Substitutions in a nanobody against a DUF2283 protein

The target was a DUF2283 domain-containing protein from Methanomassiliicoccales, possibly just one domain of it. The site combined acidic helical surface with neighbouring strands and loops bearing greasy side chains and arginines. The binder was a 126-residue nanobody with three variable loops, CDR1 to CDR3. All structures and binding effects described here were computed, and none was measured.

Target sequence: MDIVEGIVKKRLEALRSRGDGSSYEDDHMETECGTRGLIRITDRQGEVVGLEFIEPEDLWFDPDAVEEYAETLEDGISVTVIVPDEERLRAEATLREEVGREVKVLSYSEIGKLS

Starting nanobody: QVQLVESGGGLVQAGGSLRLSCAASGNLGFRSIMGWYRQTPGSQRELVATIGLYMGVVAGNTNYVDSVKGRFTISGDNAKNTVYLQMSSLKPEDTAVYYCNLINRLGGGGRTDEYWGQGTQVTVSS

In silico complex, binder last:
């Protein structure tokens, strides 16, 4: 099991503990820069309300990834970007500047946080 | 692999309506863009409309070329993995071959996979 795949599994466990009627779909994707994880959050009405991106080292910095975060926010869908612990502060500062203040950033060790 | 199956073209009189369908099968990426392009002989394909999908679920902004705004609507049916182009107030200049398109973006290295339908003729008579 890839590190990112393990983080996705643990994050899903935390999200599902909310009990708010949301449904969650996860996937992963192999890229040249590593494996990316995704969690799609859908409300009771079937609307996509959030995406959580679980990124391997450095991938959150890739211009295509940054564009995905920005486009998702423009669609009215919340974005959380989950990065390795050592990148957490730099990723938050960079993504708030490049994408917007609405983006949330968590580190791998923070995946139990629900708000 | 993704496969696109389109339908719904035909002959219609000016002022009429037509609905194109494009069903996608297979695994879609994290974020996909589906849409319609059209082409007349001797011209380049022109973007008509697009819609965003997130792991196969339609959600996101729609975009239209100016010439069809207010007349065409792109939409989707998540239960059928199908995208529609509802065309209303059709004009003879809308006559073209319409192609369904899907782009999967992978991020992190810039890989994209692009798929096209076979095209369906729309003919608007005056």

Numbering runs sequentially along each chain and follows no antibody scheme. Every substitution was in the binder, and each trial was built on and compared with the reference, the best design up to that point.

Trial 1 combined Y54N and G107R. In CDR2, Tyr54 had packed against target Leu51, Thr72 and Ile77 and hydrogen-bonded to Asp75 and, through its backbone, Arg40. In CDR3, Gly107 had grazed target Thr31, Arg36, Asp64 and Glu68. The pair left the predicted hold on the target far looser. No reliable pose emerged, though asparagine plausibly lacked the ring's reach and greasy surface.

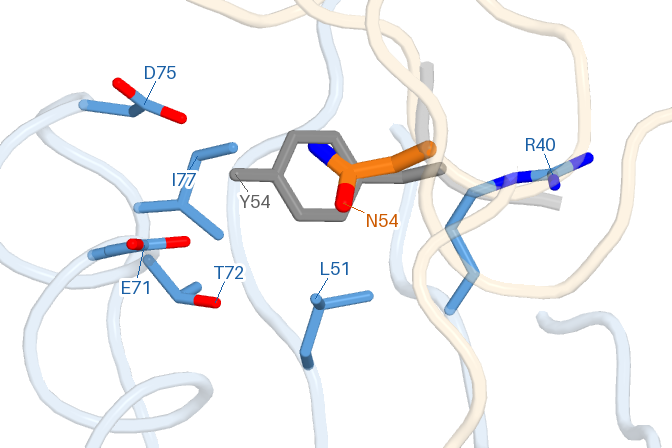
Y54N near target Leu51, Thr72, Asp75 and Ile77, with the old side chain gray, the new one orange and target residues blue. Dashes in these pictures mark polar contacts in a single prediction; the text follows the consensus of the predictions, so the two can differ.

Trial 2 tried Y54W at the same tyrosine, with L106I in CDR3, where Leu106 had rested on target Met29. Under this variant, the modelled interaction was strongly disfavoured. Its placement was uncertain; tryptophan may have been too bulky for the tyrosine's niche.

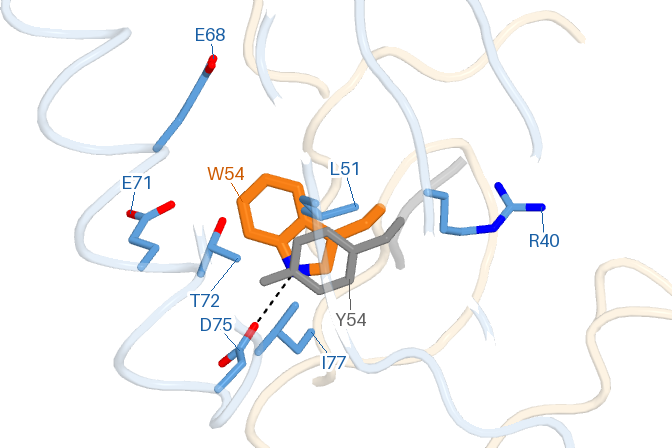
Y54W beside target Leu51, Thr72, Asp75 and Ile77.

Trial 3 paired L106I, again at the contact with target Met29, with R31Y in CDR1, where Arg31 had formed a salt bridge to target Glu71. The pair seemed unfavourable to predicted binding. There was no dependable pose, but losing a positive charge beside an acidic helix was a possible cause.

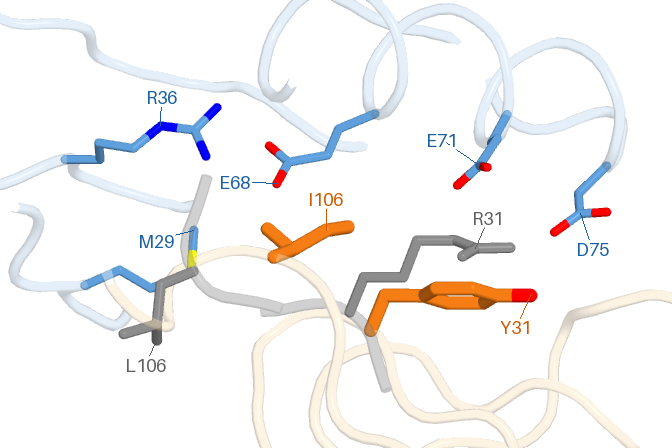
L106I and R31Y with target Met29, Glu71 and Asp75.

Trial 4 made F30E and G107Y. Phe30 of CDR1 had lain against target His28, Met29, Arg36, Gly37 and Leu38, while Gly107 made only glancing contacts. The reference was predicted to remain the better binder. The complex was unresolved, although a carboxylate would be a poor substitute for a ring on partly greasy surface.

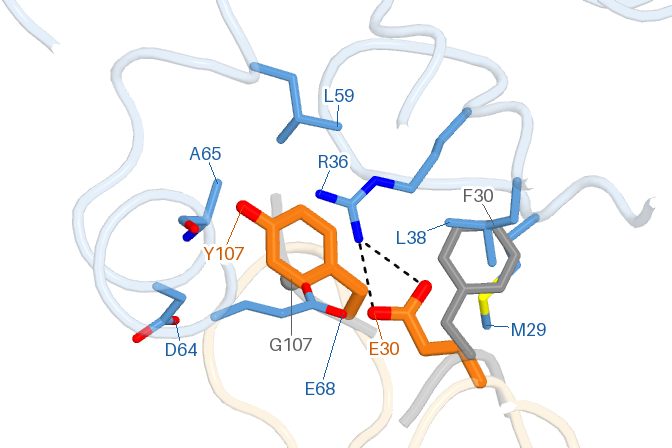
F30E and G107Y near target Met29, Arg36, Leu38 and Glu68.

Trial 5 joined Y54W, at the tyrosine touching target Leu51 and Asp75, to G109D in CDR3. The Gly109 backbone had hydrogen-bonded to target Asp62. The computed hold became far looser. With no trustworthy pose, tryptophan's bulk and aspartate's repulsion by nearby acids were both only suspects.

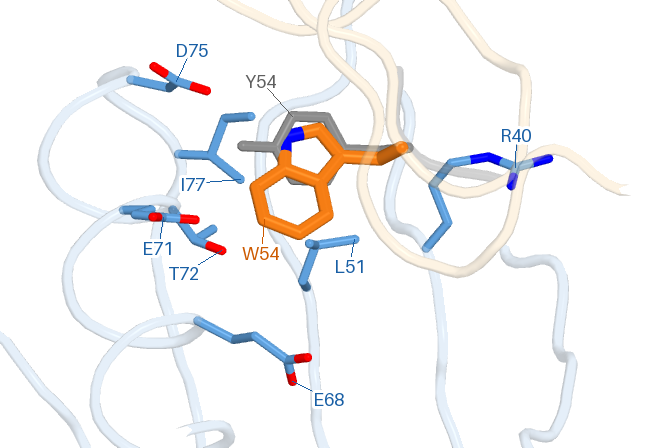
Y54W among target Arg40, Leu51, Asp75 and Ile77.

Trial 6 combined F30N, at the ring against target Met29 and Leu38, with G110N in CDR3, where the backbone had hydrogen-bonded to target Asp64. Interaction was predicted to be disfavoured. Again no firm pose appeared, and a polar residue at position 30 may have sacrificed useful packing.

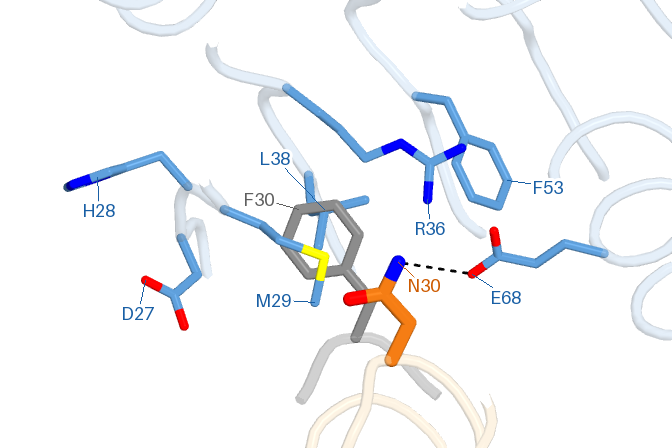
F30N near target His28, Met29, Arg36 and Leu38.

Trial 7 introduced G52I and G109T. Gly52 in CDR2 had no lasting target contact, and Gly109 had its backbone bond to target Asp62. The pair appeared highly favourable to predicted binding and became the reference. Ile52 only brushed target Asp75, and Thr109 brushed Glu30 and Asp64. Elsewhere, binder Gly108 gained a backbone bond to target Glu68, and binder Asn61 exchanged one bond to target Asp75 for another to its backbone. These modest contacts hardly explained the gain; replacing flexible glycines with branched residues may have steadied the loops.

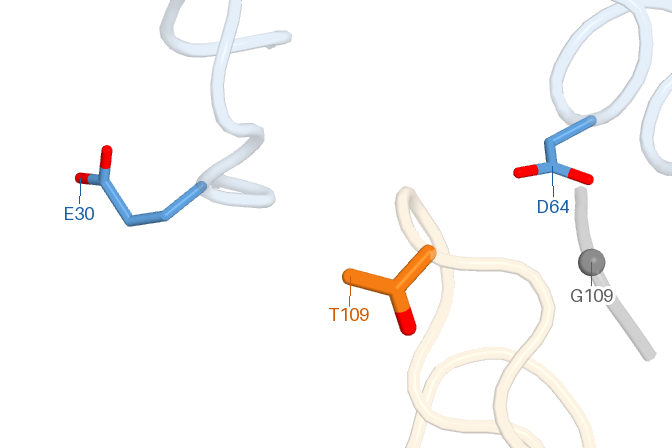
G109T near target Glu30 and Asp64, with the old binder laid onto the new pose.

Trial 8 made R31S and T109L. Arg31 now had a salt bridge to target Asp75, and Thr109 lightly touched target Glu30 and Asp64. The reference was predicted to be much the better binder. Leu109 packed against target Thr31, Arg36, Leu59, Asp64 and Ala65, but Ser31 made no steady contact and binder Arg105 lost its bridge to target Glu67. The lost charge pairs may have outweighed the added packing.

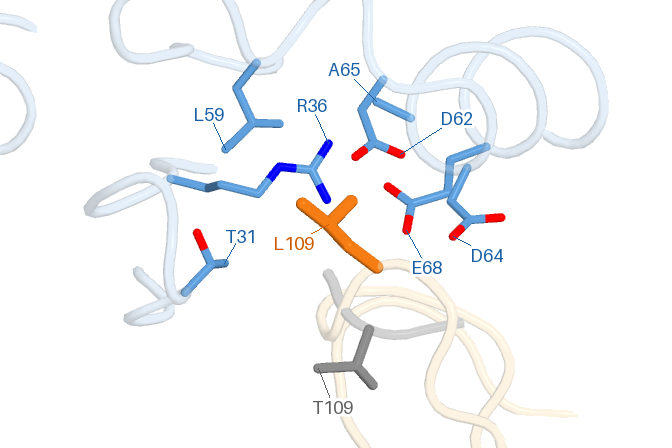
T109L with target Thr31, Arg36, Leu59, Asp64 and Ala65.

Trial 9 tried F30M and G107L. Phe30 now lay on target Leu38, Leu51, Phe53 and Glu68, and Gly107 skimmed target Met29 and Glu68. The modelled hold stayed about as it was, and the reference was kept. Met30 retained those contacts except Leu51, while Leu107 reached target Met29, Arg36, Leu38 and Phe53. Both were hydrophobic, so small gains and losses may have cancelled.

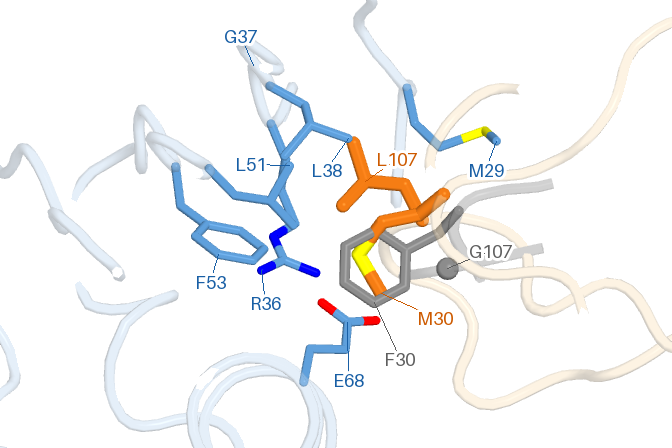
F30M and G107L by target Met29, Leu38, Leu51 and Phe53.

Trial 10 introduced G108L and G110R in CDR3. Gly108 had its backbone bond to target Glu68, and Gly110 just reached target Asp64. Computed interaction was favoured, and both were carried forward. Leu108 kept the bond and packed against target Met29, Thr31, Arg36, Leu59, Asp64, Ala65 and Glu68. Arg110 formed salt bridges with target Asp64 and Glu67, and binder Val58 gained a backbone-to-backbone bond with target Val48. Filling a partly greasy hollow and complementing the acids could each have helped.

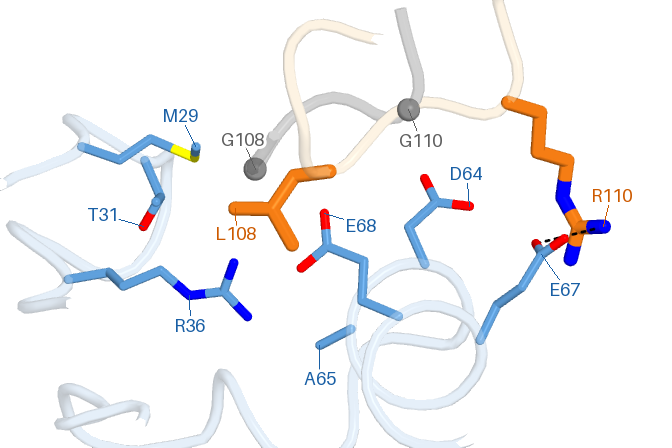
G108L and G110R with target Thr31, Arg36, Asp64, Ala65 and Glu67.

Trial 11 made L108R and T109Y, replacing the leucine in that hollow and a threonine that grazed target Asp64. The pair seemed very unfavourable to predicted binding. Arg108 made only faint contacts, Tyr109 lay on target Glu32 and bonded through its backbone to Asp64, and binder Arg31 lost its bridge to target Glu71. The hollow, lined by target Arg36, probably suited leucine better than another positive charge.

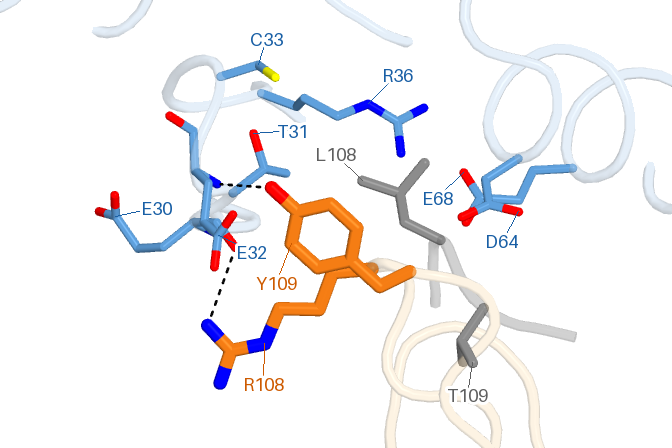
L108R and T109Y near target Thr31, Glu32, Arg36 and Asp64.

Trial 12 combined L106P and G107F. Both old residues had brushed target Met29, and Gly107 also Glu68. The variant was predicted to outperform the reference and replaced it. Phe107 packed on target Met29 and Leu38, while Pro106 scarcely touched target Glu68. The ring likely covered greasy surface and proline may have stiffened CDR3, but their shares could not be separated.

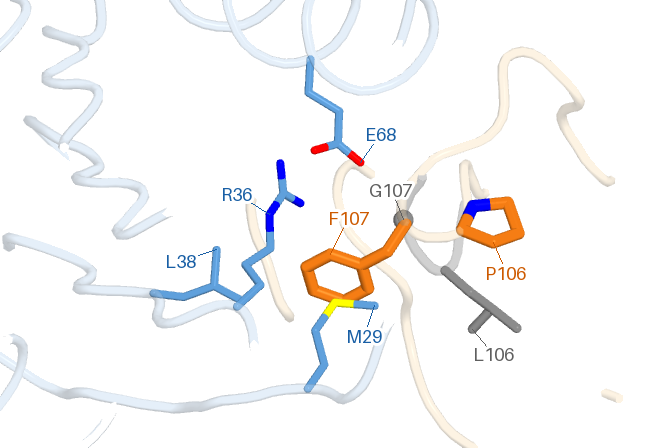
G107F and L106P beside target Met29, Leu38 and Glu68.

Trial 13 tried M55F and L108G. Met55 in CDR2 had packed on target Arg40 and bonded to it through the backbone, and Leu108 filled the hollow by target Leu59 and Ala65. The predicted hold was far looser. Both backbone bonds survived and Phe55 shifted its packing to target Leu38, but Gly108 vacated the hollow, probably a costly loss.

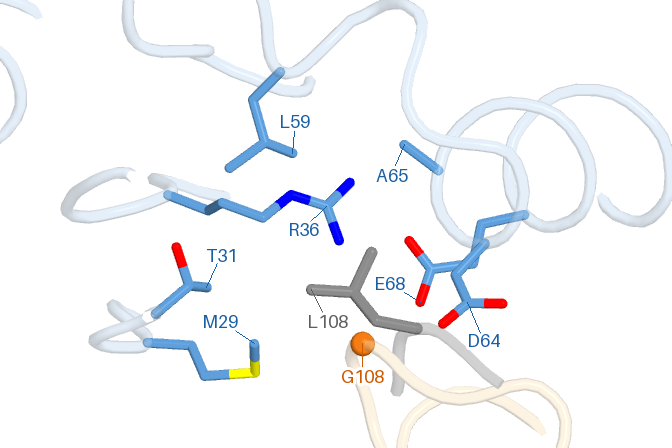
L108G near target Thr31, Arg36, Leu59 and Ala65.

Trial 14 paired Y54M with R105F. Tyr54 now lay among target Val48, Leu51, Thr72, Asp75 and Ile77, bonded to Asp75. Arg105 in CDR3 had leaned on target Glu67 and Glu68 and bridged to Glu71. Modelled interaction was strongly disfavoured. No pose was credible, but the pair removed both a hydroxyl and a charge that had complemented target acids.

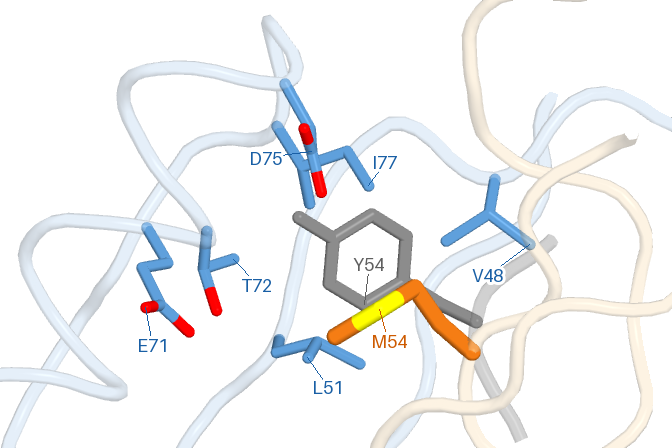
Y54M among target Val48, Leu51, Asp75 and Ile77.

Trial 15 made Y54L, at the tyrosine bonded to target Asp75, and F107Y, at the ring on target Met29 and Leu38. This appeared unfavourable to predicted binding. Tyr107 kept the ring's contacts, whereas Leu54 touched only target Ile77, and binder Val57 and Val58 lost their contacts with target Val48. The shorter side chain may have anchored CDR2 less well.

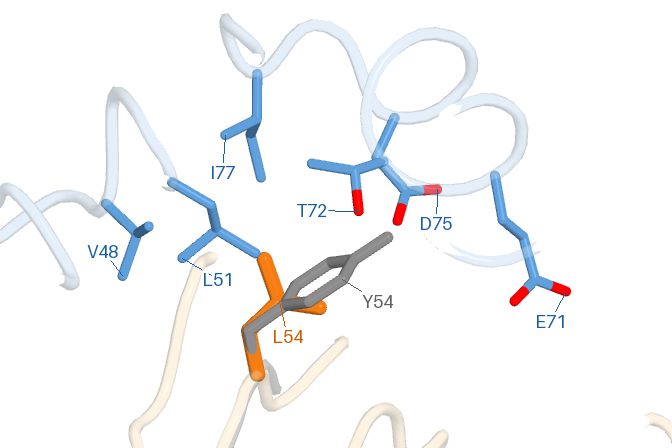
Y54L with target Val48, Leu51, Asp75 and Ile77.

Trial 16 combined R105K and L108P, at the arginine bridging to target Glu71 and the leucine in the hollow. The reference was computed to be by far the better binder. Lys105 kept the bridge, but Pro108 packed only on target Met29, and binder Arg31 lost target Glu71. Proline has no backbone NH to donate, which may explain the vanished bond to target Glu68.

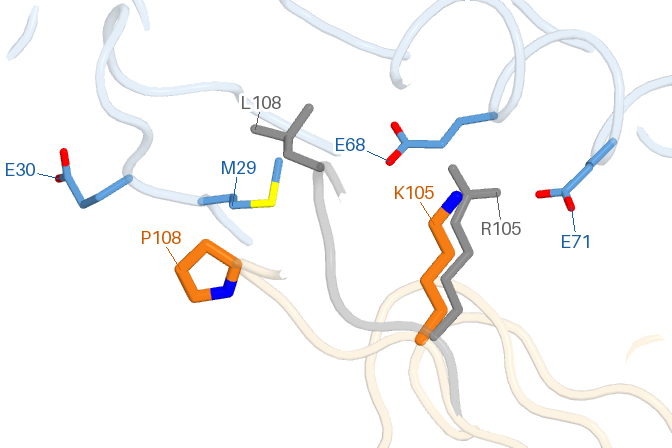
L108P and R105K near target Met29, Glu68 and Glu71, with the old binder laid onto the new pose.

Trial 17 tried Y54F and V58P in CDR2. Tyr54 had its packing and its bond to target Asp75, while Val58 rested on target Glu47 and paired backbones with Val48. The predicted hold was looser. Phe54 preserved the packing without the hydrogen bond, and Pro58 kept the backbone pairing but lost Glu47. The missing hydroxyl may have mattered, though it was not tested alone.

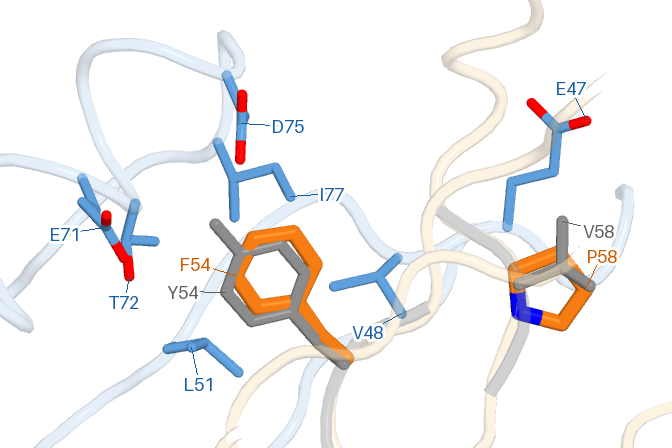
Y54F and V58P by target Glu47, Val48, Leu51 and Asp75.

The best design was the one from trial 12, carrying G52I, L106P, G107F, G108L, T109 in place of glycine (G109T) and G110R. It had a confidently modelled interface and was predicted to bind far better than the start.

Final nanobody: QVQLVESGGGLVQAGGSLRLSCAASGNLGFRSIMGWYRQTPGSQRELVATIILYMGVVAGNTNYVDSVKGRFTISGDNAKNTVYLQMSSLKPEDTAVYYCNLINRPFLTRRTDEYWGQGTQVTVSS

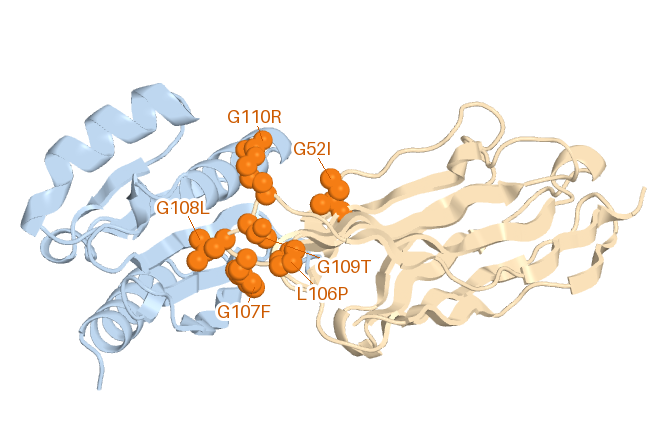
The whole final complex, with the target pale blue, the binder pale orange and side chains differing from the start as orange spheres.

For this target, the predictions favoured tyrosine at binder position 54, packing by target Leu51 and Ile77 and bonding to Asp75, and leucine at 108, filling the hollow by target Leu59 and Ala65 with its backbone bonded to Glu68. They favoured hydrophobic side chains at 30 and 107, over target Phe53, Met29 and Leu38, and arginines at 31 and 105 facing the acidic helix around target Glu71. Binder Met55 through Ala59 added contacts with target Arg40 and Val48. Ile52, Pro106, Thr109 and Arg110 came with the gains but made no prominent final contacts. Because substitutions came in pairs, single-position lessons remain inferences, but the predictions argued against replacing Tyr54 or Leu108, putting polar residues at 30, or removing the positive charges at 31 and 105.